A minibinder for a MarR family protein

The target was a MarR family protein from Alphaproteobacteria, possibly a single domain of it. The binding site spanned two helical stretches and the strands and loops beside them.

Target sequence: MQQPPLSARFGQQLGVVSTLYRGLIERLLAPHDVTWAQFTLLLHLARRGGPSRISEIAVAIELTQPAVTKVVQKFVNQRLVEVRRDDADARNRLVRITAEGMARLEAMQRSFGPVFVDLLQGWEELDLERLIADLTRLSEKLTALNDAERKR

The starting design was a helical minibinder of 65 residues: MTDEEMRAEARRLIARARRQGERDLYGEYAEAREYLIRRAEKILREGKSPDEEKTLAFVKEMMEP

Predicted complex (target, then binder):
Amino acid sequence: MQQPPLSARFGQQLGVVSTLYRGLIERLLAPHDVTWAQFTLLLHLARRGGPSRISEIAVAIELTQPAVTKVVQKFVNQRLVEVRRDDADARNRLVRITAEGMARLEAMQRSFGPVFVDLLQGWEELDLERLIADLTRLSEKLTALNDAERKR
Amino acid sequence: MTDEEMRAEARRLIARARRQGERDLYGEYAEAREYLIRRAEKILREGKSPDEEKTLAFVKEMMEP
Repeated sequence: MQQPPLSARFGQQLGVVSTLYRGLIERLLAPHDVTWAQFTLLLHLARRGGPSRISEIAVAIELTQPAVTKVVQKFVNQRLVEVRRDDADARNRLVRITAEGMARLEAMQRSFGPVFVDLLQGWEELDLERLIADLTRLSEKLTALNDAERKR
Repeated sequence: MTDEEMRAEARRLIARARRQGERDLYGEYAEAREYLIRRAEKILREGKSPDEEKTLAFVKEMMEP
């Protein structure tokens, strides 16, 4: 039986890796009672270092605005984020992460550490750097393709 | 990474966060930034250890592009 073409082999491996990685992270998040969407929302706000609009969050983490609103409401109840009206335009809601939200995110990241040590063990640093660069280039191409498909 | 290199990196991150704060005239974005500064300052007090290496990794991830 002949070997499948490179494009098929690439798609298969990318899909397997993506599924396995997300499953791993979701298992690491489970003790924290945090879903993937909730984790990615906190991470987005932490990296901004300041407030974001619901619409900006939705674009950034690829969720609908109603889905983002649900997560934000839960996090407000848990004191992990705060919401206020924009002084310049009261129709806008601004979301920012609190110190407690930052502490929660740090606790999750620290709990992932041992698993990531195991995952990367046996890889040479230069090989990992090359992999990261290739994944970055791939993500840029996928972003451009996704943008083009959305505009059709 | 040596103890001296960790302390130098912590100082760099604190300075970067403070420069970002100077552009925040009303302090509205300060809470996350102040958290990161406090965590980096802990490194300066306590120096290199496995715990502080994890703290540095977190602070760097949140502040690096």

Every structure and effect described here came from structure prediction, and no binding was measured.

The binder's second and third helices lay along the target helix running from Ala99 to Arg110. The loop before its second helix reached the target's Pro51, Arg84 and Arg96. Each mutant was made from the running best and compared with it.

The first mutant changed Glu31 to Gln in the second helix and Glu61 to Tyr in the third. Glu31 had touched target Thr98 and Ala99 near the like-charged Glu82, and Glu61 had hydrogen-bonded to target Gln109. The pair was expected to enhance affinity and became the running best. Gln31 hydrogen-bonded to target Glu82, while Tyr61 lay against target Leu43, Arg47 and Gln109 and made a backbone hydrogen bond with Arg47. Either relieved repulsion or the ring's broader contact could have helped.

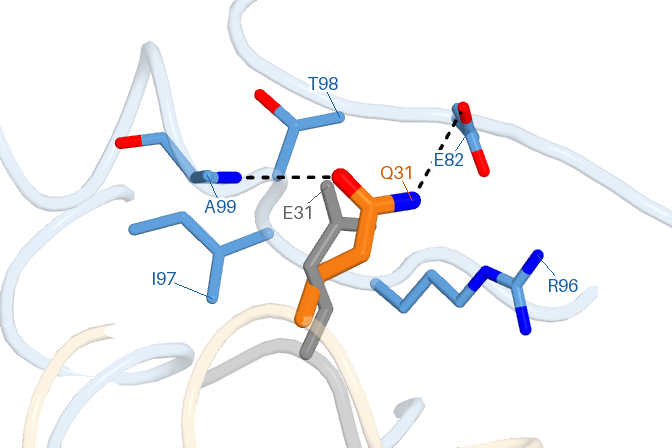
Glu31 to Gln, with the old side chain gray, the new one orange, and target residues including Glu82, Thr98 and Ala99 blue. Each close-up shows one of several predicted models, with close polar atoms joined by dashes; the discussion ignores those that don't recur across predictions.

Next came Arg12 to Ala in the first helix and Glu52 to Asn in the third, neither position having lasting contact with the target. These edits were expected to enhance affinity, and both were carried forward. The new residues also stayed clear of the target, so the contacts did not explain the gain.

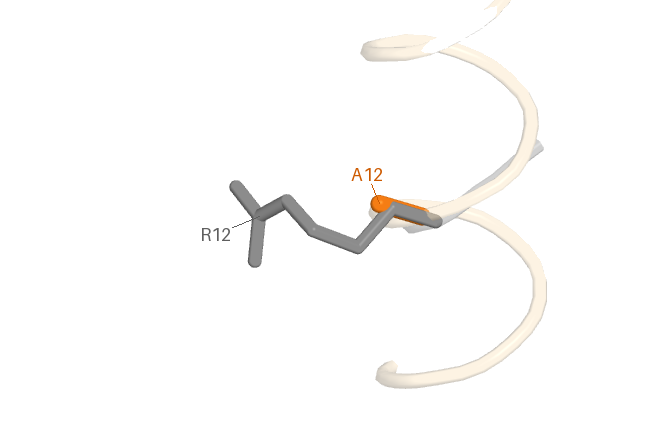
Arg12 to Ala, with no target residue near enough to draw.

Ala32 to Phe was paired with Thr55 to Asp. Ala32 had rested against target Met102, and Thr55 had hydrogen-bonded to target Arg110. Affinity was expected to fall sharply, and the mutant was dropped. It could not be placed reliably on the target. A phenyl ring may have been too large for the alanine's space, or aspartate may have unsettled the third helix.

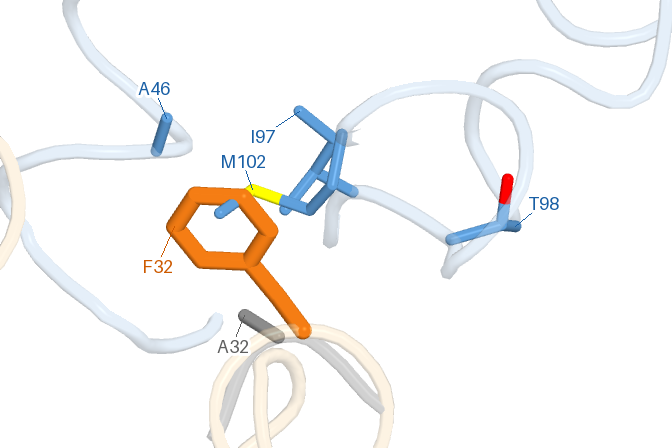
Ala32 to Phe, overlaid on the earlier pose beside target Ala46, Ile97 and Met102.

Another mutant combined Tyr35 to His with Pro65 to Leu. Tyr35, in the second helix, had covered target Ala99, Met102, Ala103 and Glu106 and hydrogen-bonded to Glu106; the terminal Pro65 only grazed target Arg47. This was expected to reduce affinity greatly and was not kept. His35 preserved the hydrogen bond but covered less of the helix, and Leu65 found no stable partner. The smaller ring was a plausible cause, though not an isolated one.

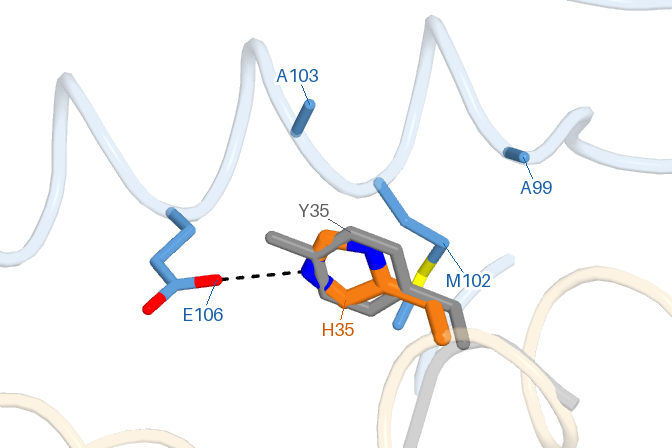
Tyr35 to His beside target Ala99, Met102, Ala103 and Glu106.

Gln31 to Glu reversed an earlier edit at the residue that hydrogen-bonded to target Glu82 and the Ala99 backbone. Expected affinity hardly moved, and Gln31 stayed. Glu31 again sat near target Glu82 but formed a salt bridge with target Arg96, perhaps offsetting the repulsion. This suggested that Tyr61 had supplied most of the first mutant's gain.

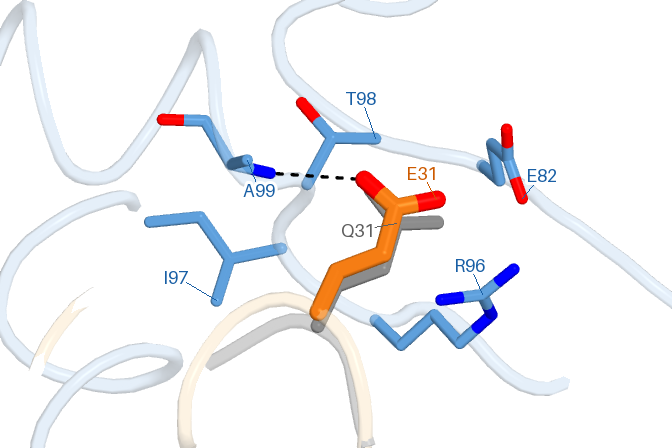
Gln31 to Glu among target Glu82, Arg96, Thr98 and Ala99.

Ala32 to Ser added a hydroxyl to the side chain touching target Met102. It was expected to leave affinity about the same and was not adopted. Ser32 kept that contact, apparently being small enough to fit. The binder's Arg33 and Glu64 gained backbone hydrogen bonds around target Ala46 and Arg47, while its Glu28, Tyr29 and Tyr61 lost contacts.

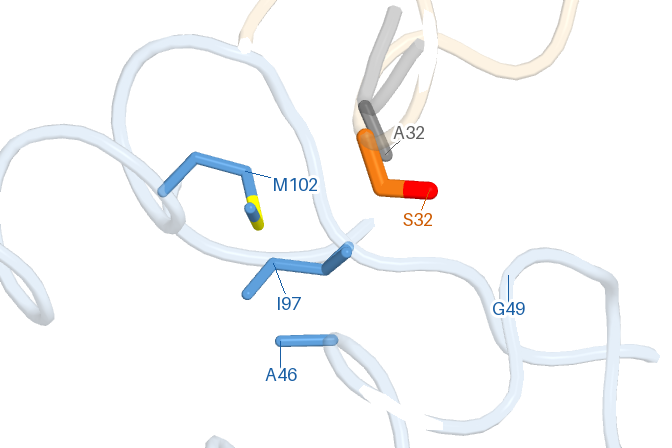
Ala32 to Ser near target Ala46, Ile97 and Met102.

Glu28 to Ala came with Thr55 to Arg. The loop residue Glu28 had touched target Pro51, formed a salt bridge with Arg84 and made a backbone hydrogen bond with Arg96, close to the acidic Asp87. Thr55 had hydrogen-bonded to target Arg110. A large reduction in affinity was expected, and both edits were discarded. No dependable binding arrangement emerged. Removing a salt bridge and setting one arginine beside another could each have been costly.

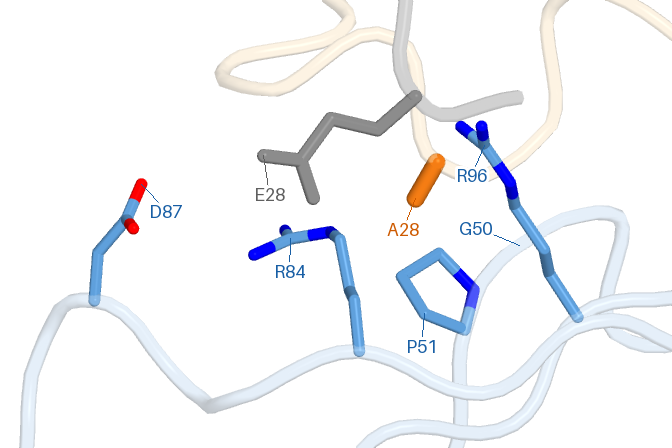
Glu28 to Ala, overlaid on the earlier pose near target Pro51, Arg84, Asp87 and Arg96.

Two tyrosines were then replaced, Tyr29 to Met and Tyr35 to Ser. Tyr29 had lain along the target loop from Gly49 to Pro51, and Tyr35 across the target helix from Ala99 to Glu106. The mutant was expected to reduce affinity substantially and was set aside. Met29 no longer reached target Pro51, and Ser35 touched only target Met102, without the Glu106 hydrogen bond. Lost aromatic coverage at either position probably mattered.

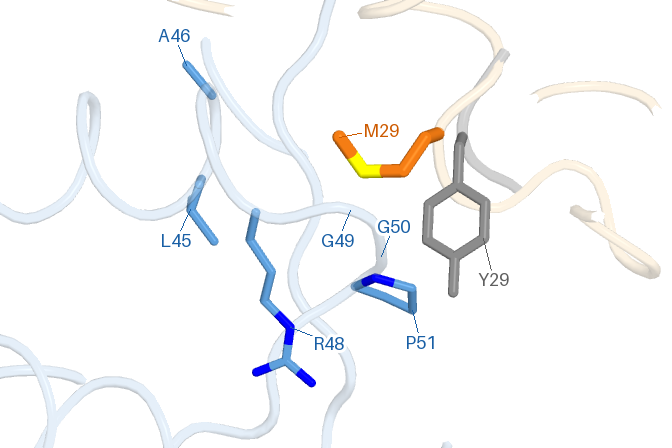
Tyr29 to Met beside target Ala46, Gly49, Gly50 and Pro51.

Glu28 to Asp shortened the acid that paired with target Arg84 near Asp87. This edit was expected to enhance affinity, and the mutant became the running best. Asp28 formed salt bridges with both Arg84 and Arg96 of the target and was no longer close to Asp87, although the backbone hydrogen bond was lost. The binder's Tyr26 also settled against target Arg84 and Asp87. The shorter side chain seemed to hold its charge better between the arginines.

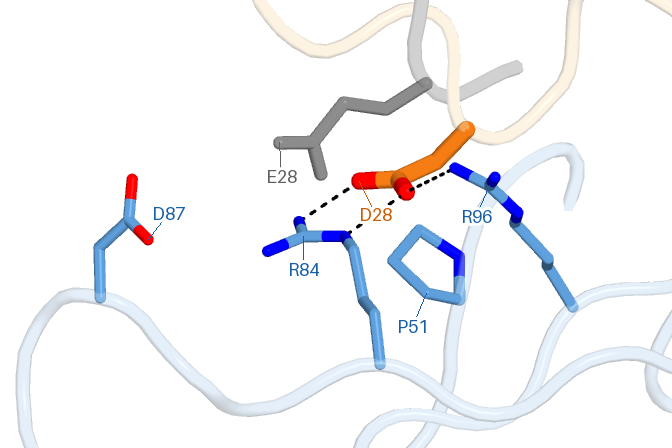
Glu28 to Asp among target Pro51, Arg84, Asp87 and Arg96.

Asp51 to Asn neutralized a third-helix residue that held target Arg110 by a salt bridge and a backbone hydrogen bond. No real change in affinity was expected, so Asp51 remained. Asn51 kept the backbone bond and replaced the salt bridge with a hydrogen bond, suggesting that a polar partner was sufficient there.

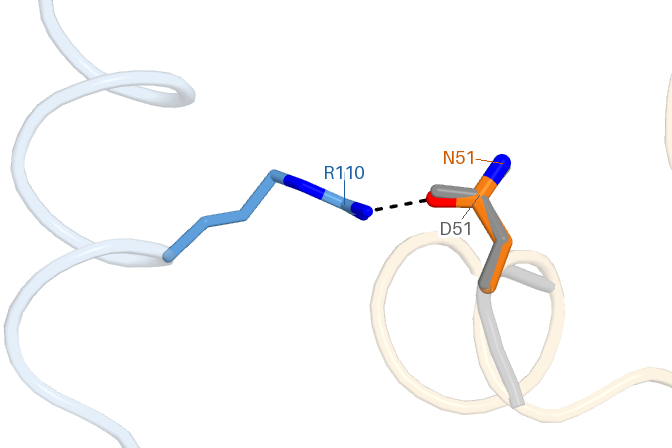
Asp51 to Asn beside target Arg110.

Tyr61 to His altered the ring lying against target Arg47 and Gln109. Affinity was expected to be similar, and the running best kept Tyr61. His61 retained the contacts with target Arg47 and hydrogen-bonded to Gln109. Either ring appeared able to span these residues, where the original glutamate had reached only Gln109.

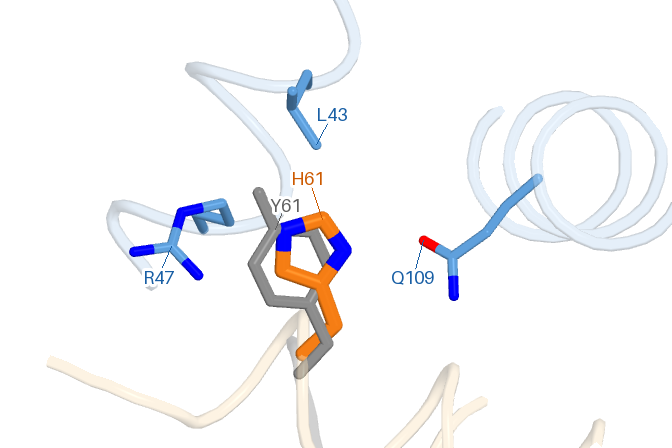
Tyr61 to His near target Leu43, Arg47 and Gln109.

The next mutant joined Phe58 to Tyr with Pro65 to Arg. Phe58, in the third helix, had nestled among target Met102, Leu105, Glu106 and Gln109, while Pro65 brushed target Arg47. The edits were expected to reduce affinity markedly and were not retained. Tyr58 hydrogen-bonded to target Gln109 but lost Met102 and Leu105, and Arg65 bonded to the backbone of target Ala46 and Arg47. The added hydroxyl may have drawn the ring off its nonpolar partners.

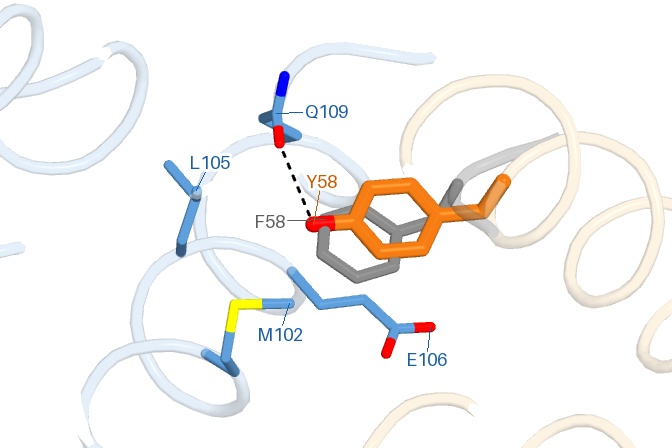
Phe58 to Tyr beside target Met102, Leu105, Glu106 and Gln109.

Arg38 to Tyr changed a second-helix residue that had only glancing contact with target Ala99. On its own, this edit was expected to reduce affinity severely, and it was dropped. The prediction gave no trustworthy complex. So faint a contact did not explain so large a loss.

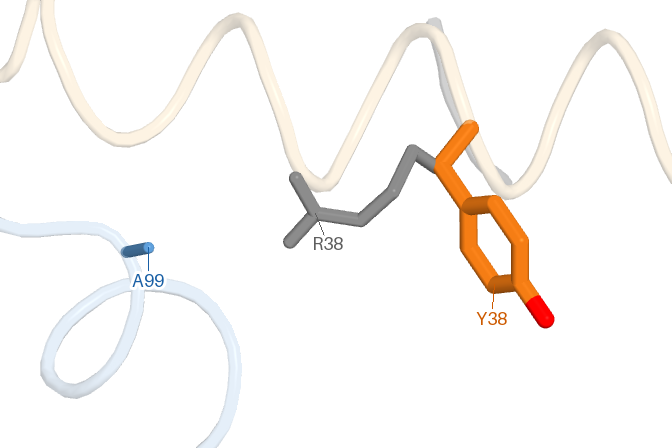
Arg38 to Tyr, overlaid on the earlier pose near target Ala99.

Asp28 to Gln was tested with Leu36 to Met. Asp28 had bridged target Arg84 and Arg96, and Leu36 had touched target Met102. A steep reduction in affinity was expected, leaving the running best unchanged. Met36 still met target Met102, but Gln28 touched only target Pro51, and the binder's Tyr26 lost target Arg84. The missing salt bridges were the likelier cause, although neither edit was tested separately.

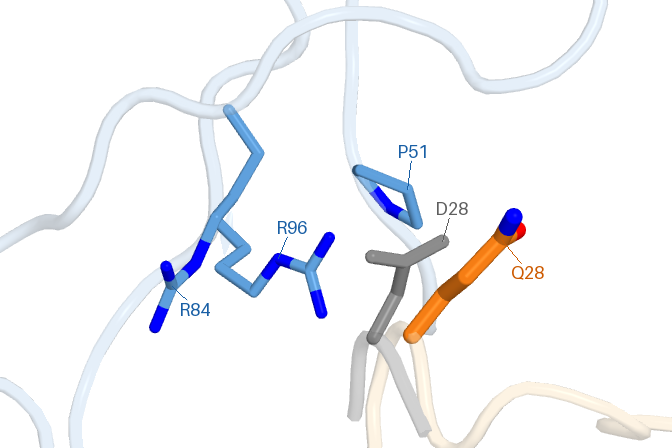
Asp28 to Gln near target Pro51, Arg84 and Arg96.

Leu44 to Ala and Lys54 to Ala trimmed two side chains. Leu44 had no persistent target contact, and Lys54 had leaned on target Arg110. Expected affinity stayed about level, and neither edit was taken forward. Ala44 remained away from the target and Ala54 scarcely reached its Arg110, so the lysine's contact probably contributed little.

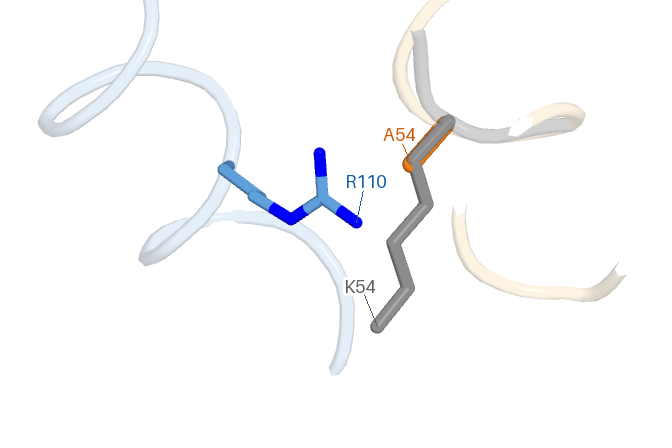
Lys54 to Ala beside target Arg110.

Gln31 to Arg and Tyr35 to Met fell on neighboring turns of the second helix. Gln31 had hydrogen-bonded to target Glu82 and the Ala99 backbone, and Tyr35 had covered target Met102, Ala103 and Glu106. Together they were expected to reduce affinity heavily and were rejected. The binder's position became uncertain. Arginine may have been too long for its space, and methionine offered neither a ring nor a hydroxyl.

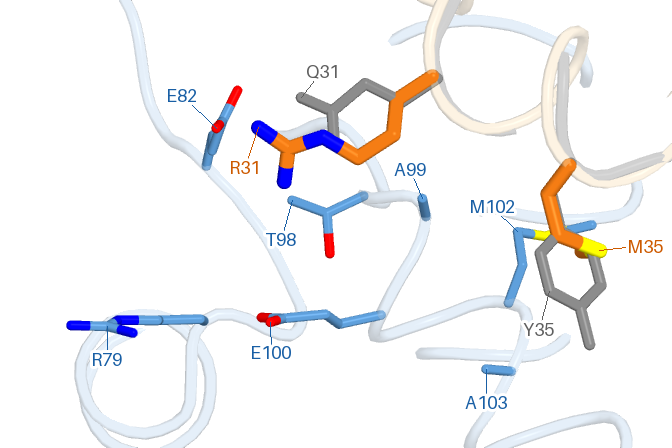
Gln31 to Arg and Tyr35 to Met, overlaid on the earlier pose near target Glu82, Thr98, Ala99, Met102 and Ala103.

Asp28 to Glu was combined with Tyr35 to Glu, changing the partner of target Arg84 and Arg96 and the ring hydrogen-bonded to target Glu106. The expected reduction in affinity was large, and the mutant was not kept. The binder shifted, leaving Glu28 without salt bridges and Glu35 against only target Ala99 and Met102. Since Glu28 had served in earlier designs, replacing the ring with an acid near target Glu106 probably added to the damage.

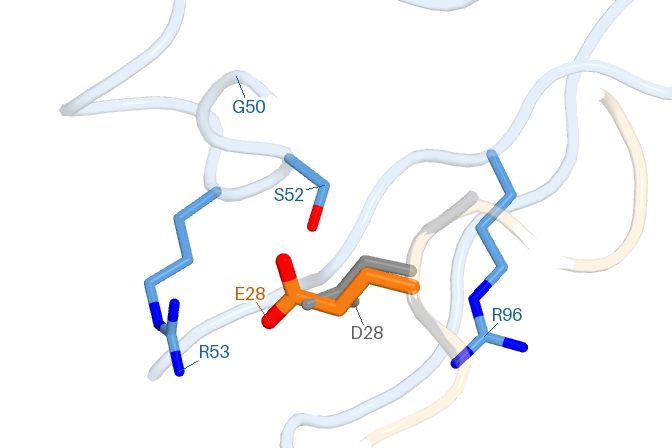
Asp28 to Glu, with the earlier binder overlaid on the new pose near target Gly50, Ser52, Arg53 and Arg96.

Pro65 to Arg was then made alone, at the chain end that skimmed target Arg47. It was expected to have little effect on affinity, and Pro65 stayed. Arg65 lay against target Arg47 and hydrogen-bonded to its backbone, to no apparent benefit. This pointed to Phe58 to Tyr as the source of the loss when the two were paired.

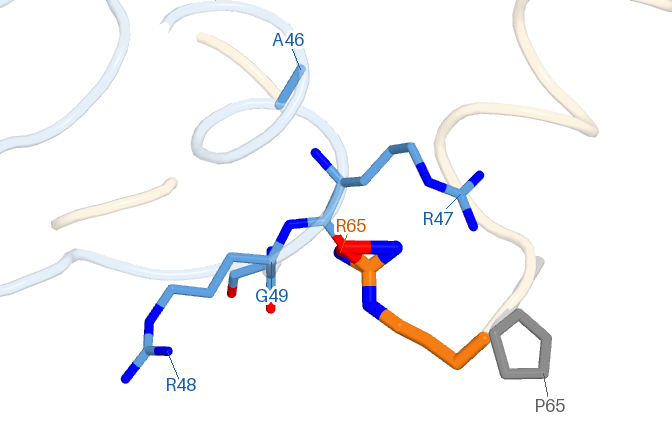
Pro65 to Arg beside target Ala46, Arg47, Arg48 and Gly49.

Tyr35 to Asn was paired with Asp51 to Trp. Tyr35 had spanned target Met102, Ala103 and Glu106, and Asp51 had held target Arg110. The mutant was expected to reduce affinity drastically and was discarded. It yielded no credible placement. Asparagine probably covered too little of the target helix, and tryptophan could not supply the side-chain interaction that Asp or Asn had offered.

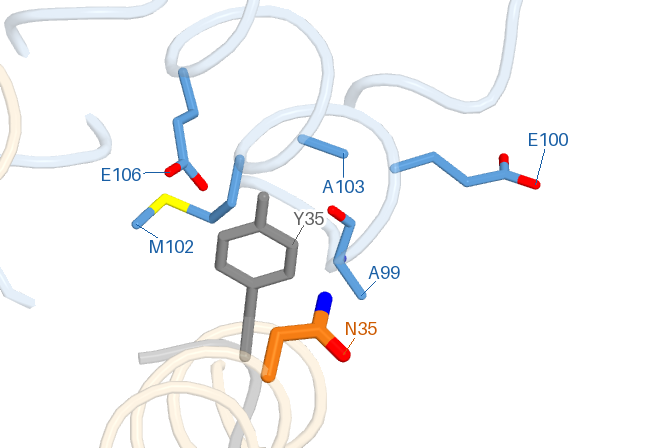
Tyr35 to Asn, overlaid on the earlier pose near target Ala99, Met102, Ala103 and Glu106.

The best design overall carried Arg12 to Ala, Glu28 to Asp, Glu31 to Gln, Glu52 to Asn and Glu61 to Tyr. Its interface was predicted with confidence, and the edits together were expected to enhance affinity greatly over the start.

Final sequence: MTDEEMRAEARALIARARRQGERDLYGDYAQAREYLIRRAEKILREGKSPDNEKTLAFVKYMMEP

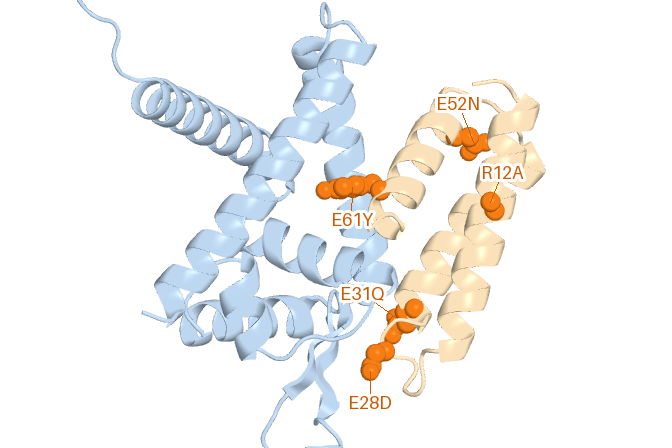
The final complex, with the target pale blue, the binder pale orange and side chains that differ from the start as orange spheres.

The predictions favored a nonpolar core around target Met102, formed by the binder's Ala32, Tyr35, Leu36, Phe58 and Met62. Position 32 accepted a small residue, Ala or Ser, and position 58 appeared to need a ring without a hydroxyl. Tyr35 added a hydrogen bond to target Glu106, and every mutant replacing it fared much worse, though each carried a second edit.

Around that core, the predictions favored a short acid at binder position 28 between target Arg84 and Arg96, and Tyr or His at 61 against target Arg47 and Gln109. Gln or Glu served at 31, and Asp or Asn at 51 facing target Arg110, while Lys54 and Pro65 tolerated change. They argued against Tyr at 38 or 58 and, from paired edits only, against losing the charge at 28 or the ring at 29, adding bulk at 31, 32 or 51, or replacing Thr55 with a charged residue.